# Side-chain swaps in a nanobody against a Pseudomonas integral membrane protein

The target is an integral membrane protein from Pseudomonas, possibly a single domain of it.

Target sequence: MPLSVVAPAGAQTLLCSVEIQADAPWCPTAVMLTAGQRYFFRASGHWRDWNELHDVNGAAVPKLAPFKRLIRCKAADAEWFTLIGAIDKDRQSYFAIGDGSRWPAGWVAPASGQLRCFANDVRLLYCNNHGAITLQVWS

Starting nanobody, numbered sequentially: QVQLVESGGGLVQPGGSLRLSCAASRSTFSNLLFGWYRQAPGKERESVASHSSDDRTYYADSVKGRFTISRDNAKNTVYLQMNSLKPEDTAVYYCTTFLIRRASVSWGQGTQVTVSS

Structure prediction before any mutation:
């Protein structure tokens, strides 16, 4: 489903539109976040592990449930293959993006740095991931 | 195709120790993830410890500092060293692994650990 060209409510400027690869543990974006600034997200598409297709919001994966505790982002609203944002490579900065709708009033950056993204997975399993999704970042 | 065989369970007094072993049969040891689960009577199965081949680990809060998960790649075996055992640790302990080539999880049959005076 193509992403809207109309800014989210409260946003005015599209900062980037970028593909985030499922098989990369760190996908950089051109967005340099400024602490205290508000950002909005829209993302769509599907990516996969082995043969199973997931959208950007992710889902429980019963066959991997025994290893869920090793997943990179452990936020309560993050599942397998949820689109995750990070500031630089700071593991304390992880937040769930999904399709962006969980941040309807925007997300306030807690620190300055480069926005990086990844599909939520166990660090050693990225080689079996395929595909990419599209992320827009607005301000 | 890959079978997991647990051993080392038994009856032990509070404060005692046990070492559980989980051997993988007849397979190249290419699995990257191992875990131990337990199920006590009347309770849901719960994660006890997990280990990846890059030495990342997880421990349940109830066992931190007392239990240690480890692996011996030469023997295709994963261990759970359980120290300072408490009656609350009484359960059937299961080992599990993720089989990369099959994209599936394999479970052992379980071994009973009983901690009582």

All structures and binding outcomes here are computational estimates, and none has been measured.

## Thr57Val/Thr96Met

In the nanobody, Thr57 (CDR2) grazes the target's Leu70, and Thr96 (CDR3) rests against its Phe67. The mutant is predicted to bind more weakly than the starting design, which remains the running best. No reliable pose emerges. Methionine may crowd Phe67, but either swap could be responsible.

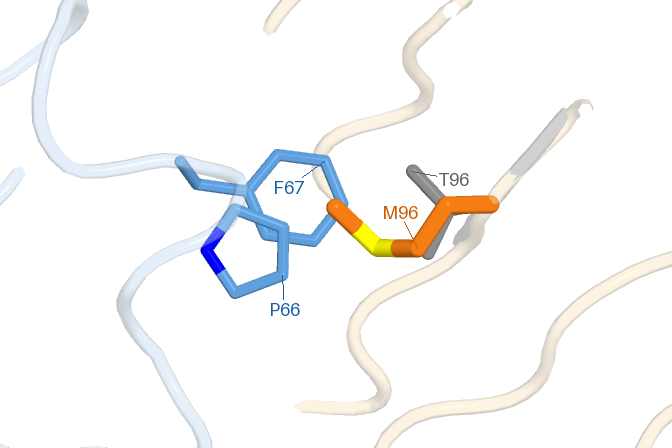
Thr96Met laid onto the earlier pose near target Pro66 and Phe67, with the old side chain gray, the new one orange and target residues blue. Throughout, dashed lines are the polar contacts of just the one model drawn; the text counts only contacts that most of the models share.

## Phe98Leu

CDR3's Phe98 sits among the target's Trp50, Leu64, Phe67 and Leu125. Predicted binding is essentially unchanged, so phenylalanine stays. Leucine keeps all these neighbors except Trp50, while backbone hydrogen bonds shift elsewhere. A smaller hydrophobic side chain apparently suffices here.

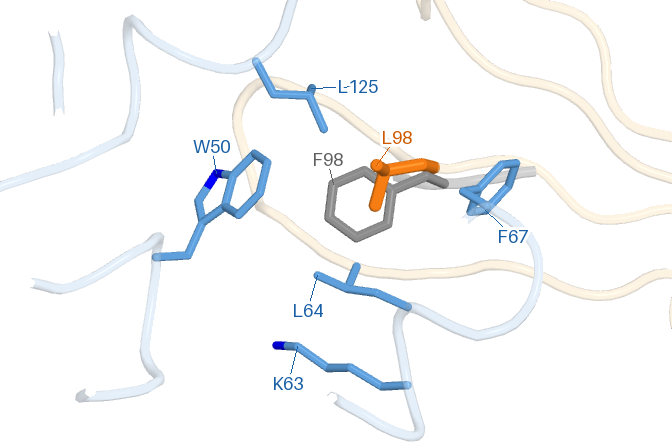
Phe98Leu with target Trp50, Lys63, Leu64, Phe67 and Leu125.

## Leu32Gly/Leu33Phe

In CDR1, Leu32 brushes the target's Leu124, while Leu33 nestles against its Phe67, Val122 and Leu125. The pair is predicted to be deleterious and is dropped. The modelled pose is uncertain: the ring may fit poorly, or glycine may loosen the loop.

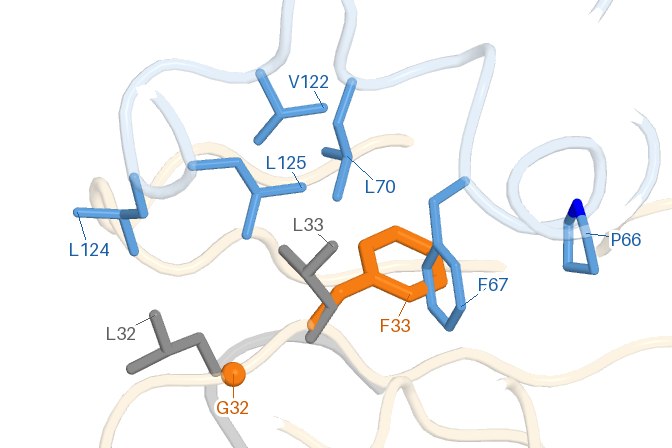
Leu32Gly/Leu33Phe laid onto the earlier pose near target Phe67, Val122, Leu124 and Leu125.

## Ser52Tyr

Ser52 in CDR2 makes only glancing contact with the target's Leu70 and Leu124. With tyrosine, predicted binding is reduced, and serine is retained. The complex cannot be modelled convincingly, perhaps because there is too little room for a ring.

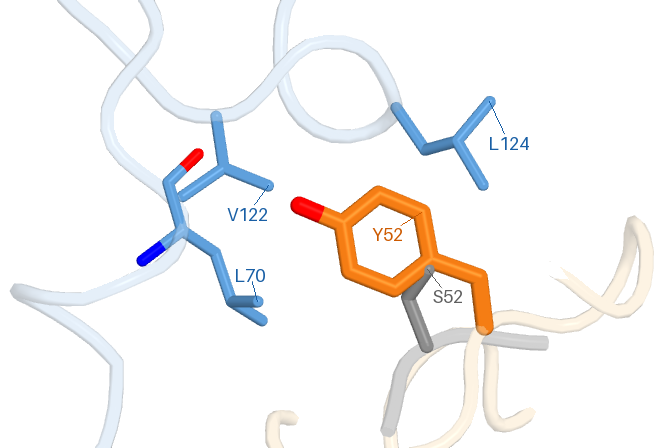
Ser52Tyr with target Leu70, Val122 and Leu124.

## Thr96Gln/Val105Asp

Both CDR3 residues lie against the target's Phe67, and Val105 also meets its Pro66. This mutant is predicted to bind more weakly and is set aside. It has no dependable pose. A plausible cause is the cost of stripping water from polar or charged groups against a hydrophobic surface.

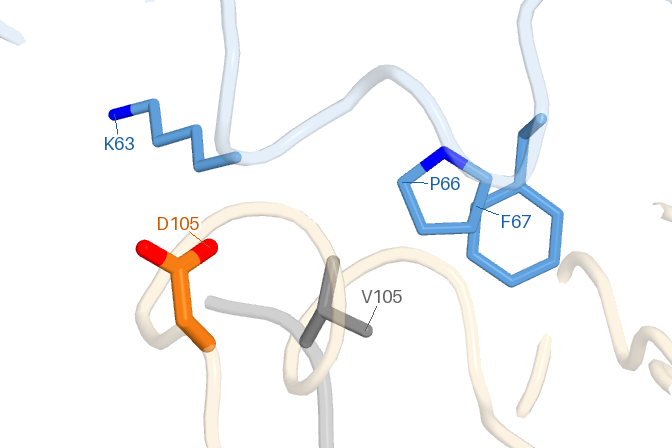
Val105Asp laid onto the earlier pose near target Lys63, Pro66 and Phe67.

## Ala103Tyr/Val105Leu

In CDR3, Ala103 touches the target's Trp50, and Val105 covers its Pro66 and Phe67. Predicted binding is improved, making this the running best.

Tyr103 hydrogen-bonds to target Asp49 and lies against Trp50, Glu52 and Lys63, while Leu105 extends to that same lysine. The backbone of nanobody Ile100 gains a hydrogen bond to target Asn128. The larger side chains probably fill unused space, though their contributions cannot be separated.

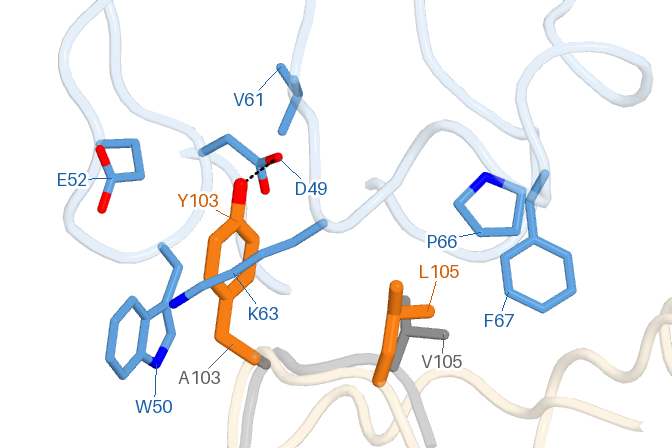
Ala103Tyr/Val105Leu with target Asp49, Trp50, Glu52, Lys63, Pro66 and Phe67.

## Arg56Asp

CDR2's Arg56 places a positive charge near the target's Arg91 and Arg123. The mutant is predicted to bind more tightly and becomes the running best. Asp56 only skims target Leu70 and Arg91, so the gain probably comes from replacing repulsion with longer-range attraction.

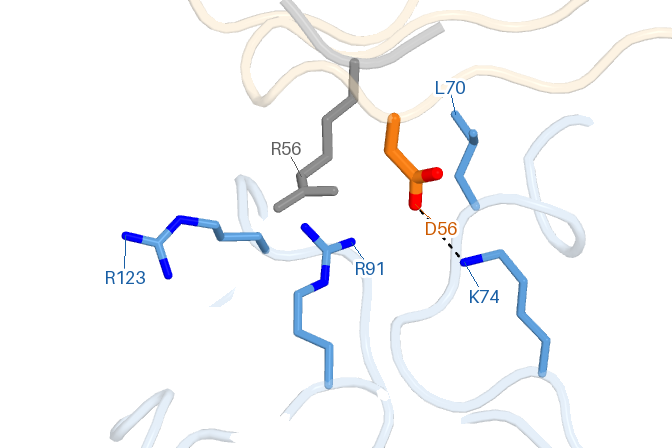
Arg56Asp with target Leu70, Arg91 and Arg123.

## Asp56Ser/Leu105Val

Asp56 sits near the target's Leu70 and Arg91, and Leu105 spans its Lys63, Pro66 and Phe67. Together the swaps are predicted to be deleterious, and neither is kept. Serine gives up the negative charge, valine reaches only Phe67, and nanobody Tyr58 loses its hydrogen bond to target Arg69. Lost charge and lost packing could both matter.

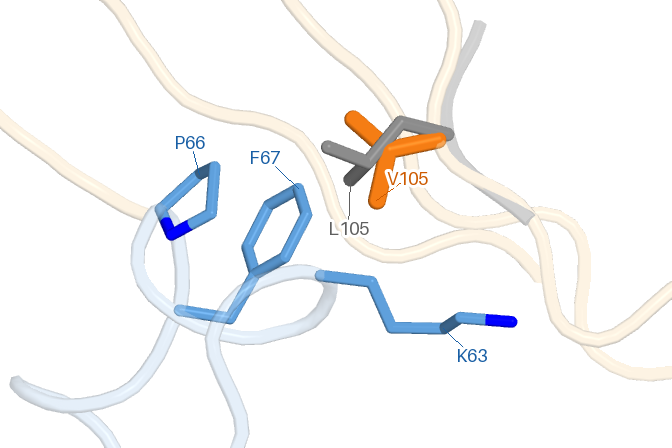
Leu105Val with target Lys63, Pro66 and Phe67.

## Phe34Val/Ser52Gly

Phe34 in CDR1 just reaches the target's Phe67, as Ser52 does its Leu70 and Leu124. The pair is predicted to be beneficial and joins the running best.

Both new residues remain marginal contacts. However, nanobody Leu33 and Ile100 now press against target Leu124, and Asp56 meets target Arg123. Trimming side chains may let the neighboring residues settle closer.

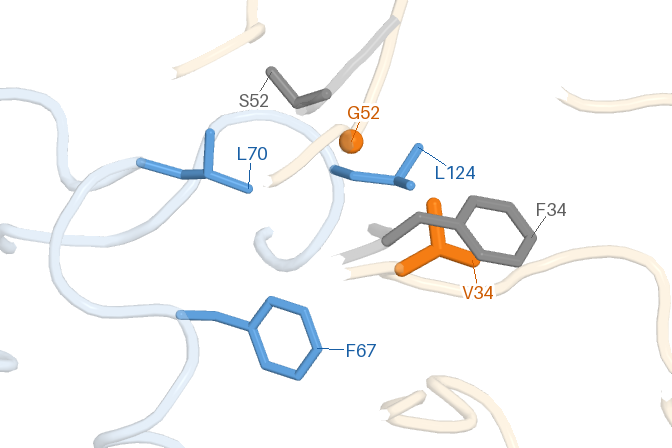
Phe34Val/Ser52Gly with target Phe67, Leu70 and Leu124.

## Ser30Arg

Ser30 in CDR1 has no lasting contact with the target. The swap is predicted to be neutral and is not adopted. Arginine finds no partner either, as expected for a position away from the interface.

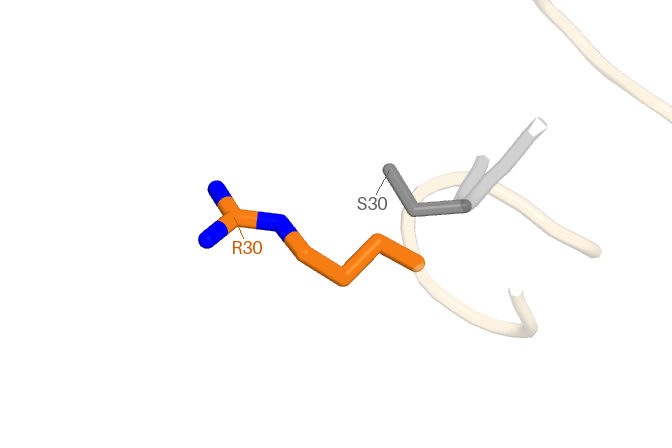
Ser30Arg, with no target residue close enough to draw.

## Val34Leu/Ser50Arg

Val34 grazes the target's Phe67, and CDR2's Ser50 sits against its Leu70. Predicted binding is sharply reduced, so the running best stands. No trustworthy pose is found. A long, positive arginine might crowd Leu70 and repel target Arg69, although the leucine may share the blame.

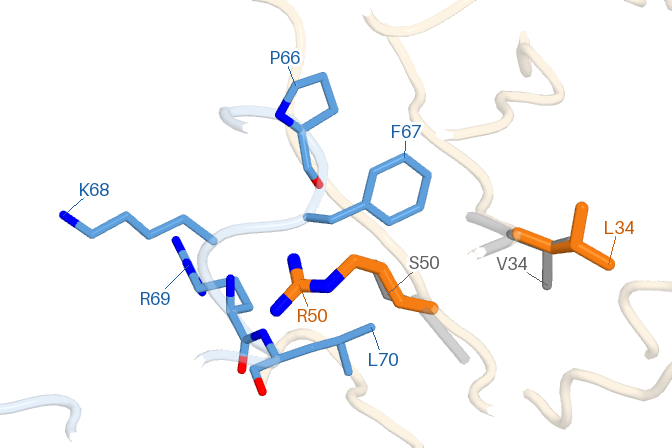
Val34Leu/Ser50Arg laid onto the earlier pose near target Phe67, Arg69 and Leu70.

## Gly52Tyr/Tyr58Trp

In CDR2, Gly52 lies beside the target's Leu70 and Leu124, while Tyr58 leans on its Arg69 and hydrogen-bonds to it. The mutant is predicted to bind far more weakly and is discarded.

Tyr52 reaches target Leu124, and Trp58 stays against Arg69 without the hydrogen bond. Nanobody Asp56 and Thr96 lose their packing on target Arg123 and Phe67, respectively. Together with Ser52Tyr, this suggests that bulk at 52 pushes the surfaces apart.

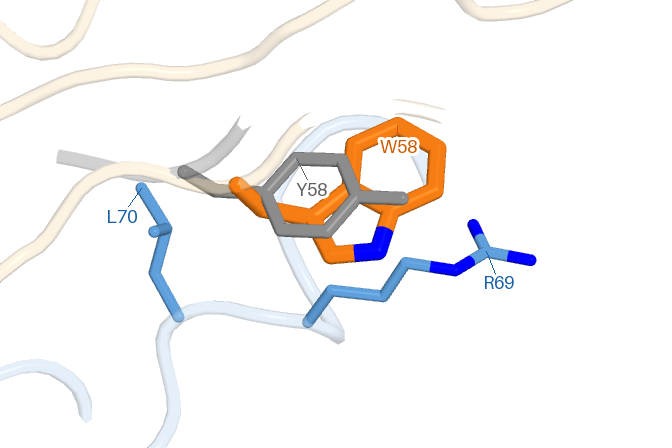
Tyr58Trp with target Arg69 and Leu70.

## Arg102Ile/Tyr103Trp

CDR3's Arg102 brushes the target's Trp50; Tyr103 hydrogen-bonds to its Asp49 and touches Trp50, Glu52 and Lys63. Predicted binding is about the same, and the running best is retained. Ile102 stays peripheral, while Trp103 lies against target Asp49, Trp50 and Leu64 with no hydrogen bond. Aromatic coverage may therefore matter more than the hydroxyl.

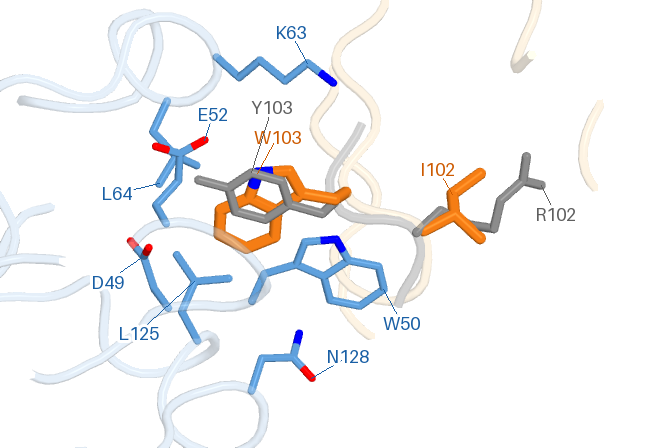
Arg102Ile/Tyr103Trp with target Asp49, Trp50, Glu52, Lys63 and Leu64.

## Asp56Thr

Asp56 rests against the target's Arg123. Threonine is predicted to be strongly deleterious, so aspartate stays. Thr56 contacts target Leu70 instead. This single swap suggests that avoiding a positive charge is not enough: the site seems to favor a negative one, though threonine's branched shape could also hurt.

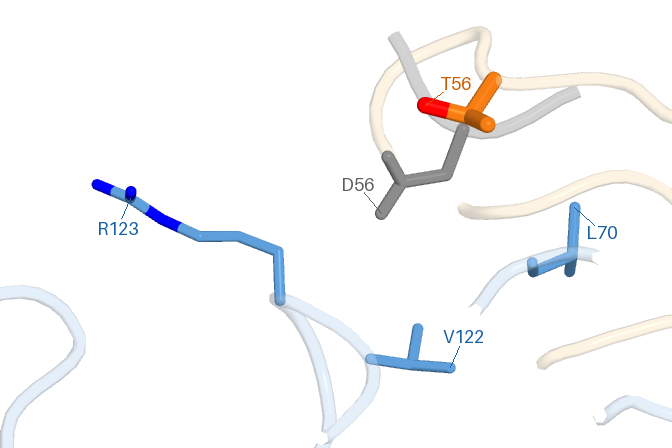
Asp56Thr with target Leu70, Val122 and Arg123.

## Val34Phe/Tyr103Ala

Val34 lies at the edge of the target's Phe67, and Tyr103 covers its Asp49, Trp50, Glu52 and Lys63. Restoring both starting residues reduces predicted binding, and the mutant is dropped.

Phe34 remains a marginal contact, and Ala103 touches only target Trp50. Nanobody Ile100 loses its hold on target Leu124 and Asn128, as does Leu105 on target Lys63. The missing ring is a likely cause, but it is not tested alone.

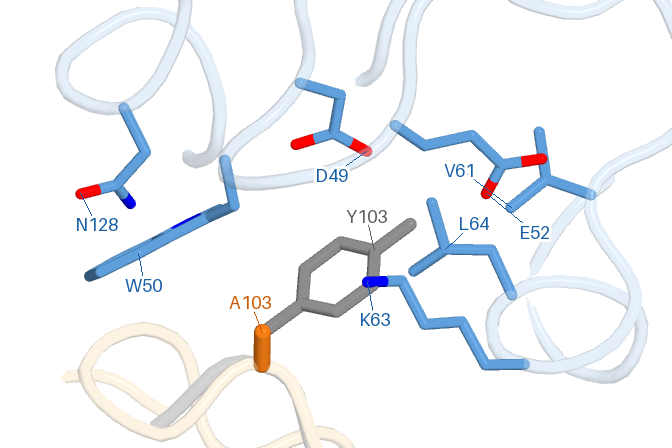
Tyr103Ala with target Asp49, Trp50, Glu52 and Lys63.

## Ser104Glu

Ser104 in CDR3 makes no persistent contact with the target. The mutant is predicted to bind more tightly and takes over as the running best. Glu104 has no steady partner either, and nanobody Tyr103 loses touch with target Glu52, so the contacts do not explain the gain.

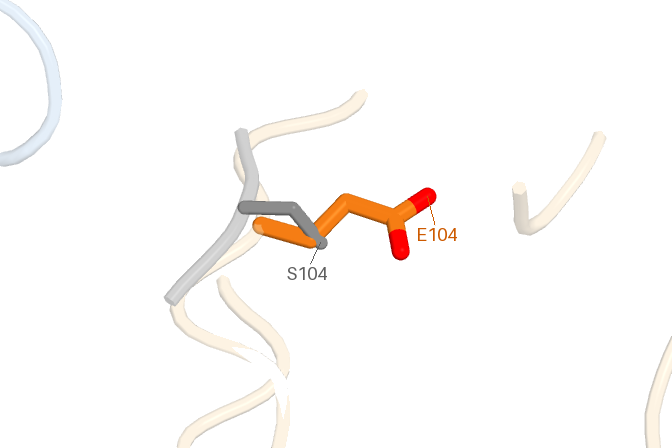
Ser104Glu, with no target residue near enough to show.

## Tyr58Phe

Tyr58 lies along the target's Arg69 and hydrogen-bonds to it. Removing the hydroxyl is predicted to be neutral, and tyrosine is kept. Phe58 still rests on the arginine, suggesting that the hydrogen bond adds little beyond what the ring provides.

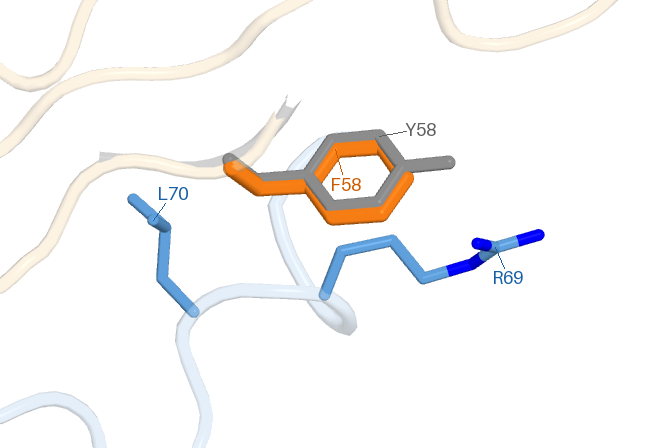
Tyr58Phe with target Arg69 and Leu70.

## Asp55Glu

CDR2's Asp55 sits at the fringe of the target's Arg91 and Arg123. Predicted binding is effectively unchanged, so aspartate remains. The longer Glu55 forms a salt bridge with Arg91, but its benefit may be offset by the cost of desolvating and ordering flexible, charged side chains.

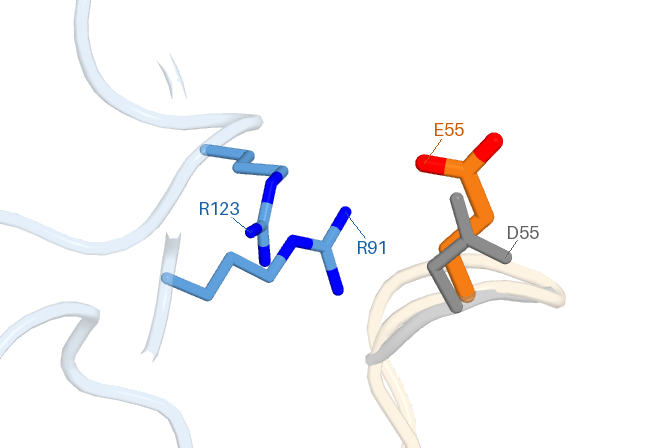
Asp55Glu with target Arg91 and Arg123.

## What the target favors

The overall best design carries Phe34Val/Ser52Gly/Arg56Asp/Ala103Tyr/Ser104Glu/Val105Leu. It is predicted to bind far more tightly than the starting nanobody, with a confidently modelled interface.

Final sequence: QVQLVESGGGLVQPGGSLRLSCAASRSTFSNLLVGWYRQAPGKERESVASHGSDDDTYYADSVKGRFTISRDNAKNTVYLQMNSLKPEDTAVYYCTTFLIRRYELSWGQGTQVTVSS

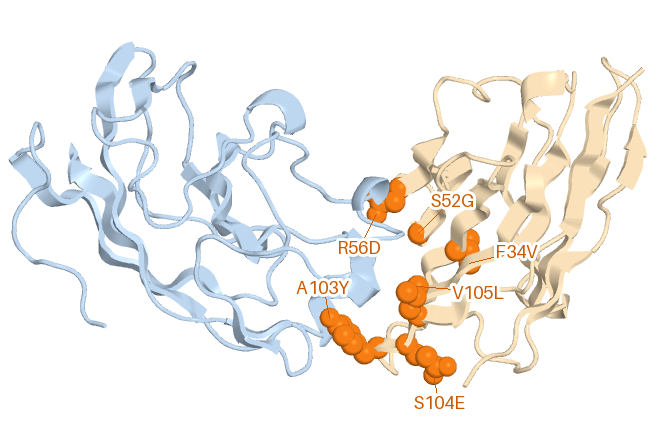
The final complex, with the target pale blue, the nanobody pale orange and side chains that differ from the start as orange spheres.

The predictions favor hydrophobic coverage of the target's Leu64, Pro66, Phe67, Leu124 and Leu125. Nanobody Leu33, Phe98, Ile100, Leu105 and framework Trp107 supply it, with leucine also tolerated at 98. Framework Tyr37 adds a hydrogen bond to the backbone of target Pro66, and Ile100's backbone makes one to target Asn128.

Around this patch, the predictions favor aromatic rings at nanobody position 103, against target Asp49 and Trp50, and at 58, against target Arg69. Neither tyrosine's hydroxyl appears essential. They also favor aspartate at 56, which forms a salt bridge with target Arg123 in the final model, and glutamate at 104, for reasons that remain unclear.

Small residues appear to suit nanobody positions 34, 50, 52 and 96, although most of that evidence comes from paired swaps. The predictions argue most directly against tyrosine at 52 and arginine or threonine at 56, and more tentatively against placing long polar or charged side chains on the target's Pro66 and Phe67.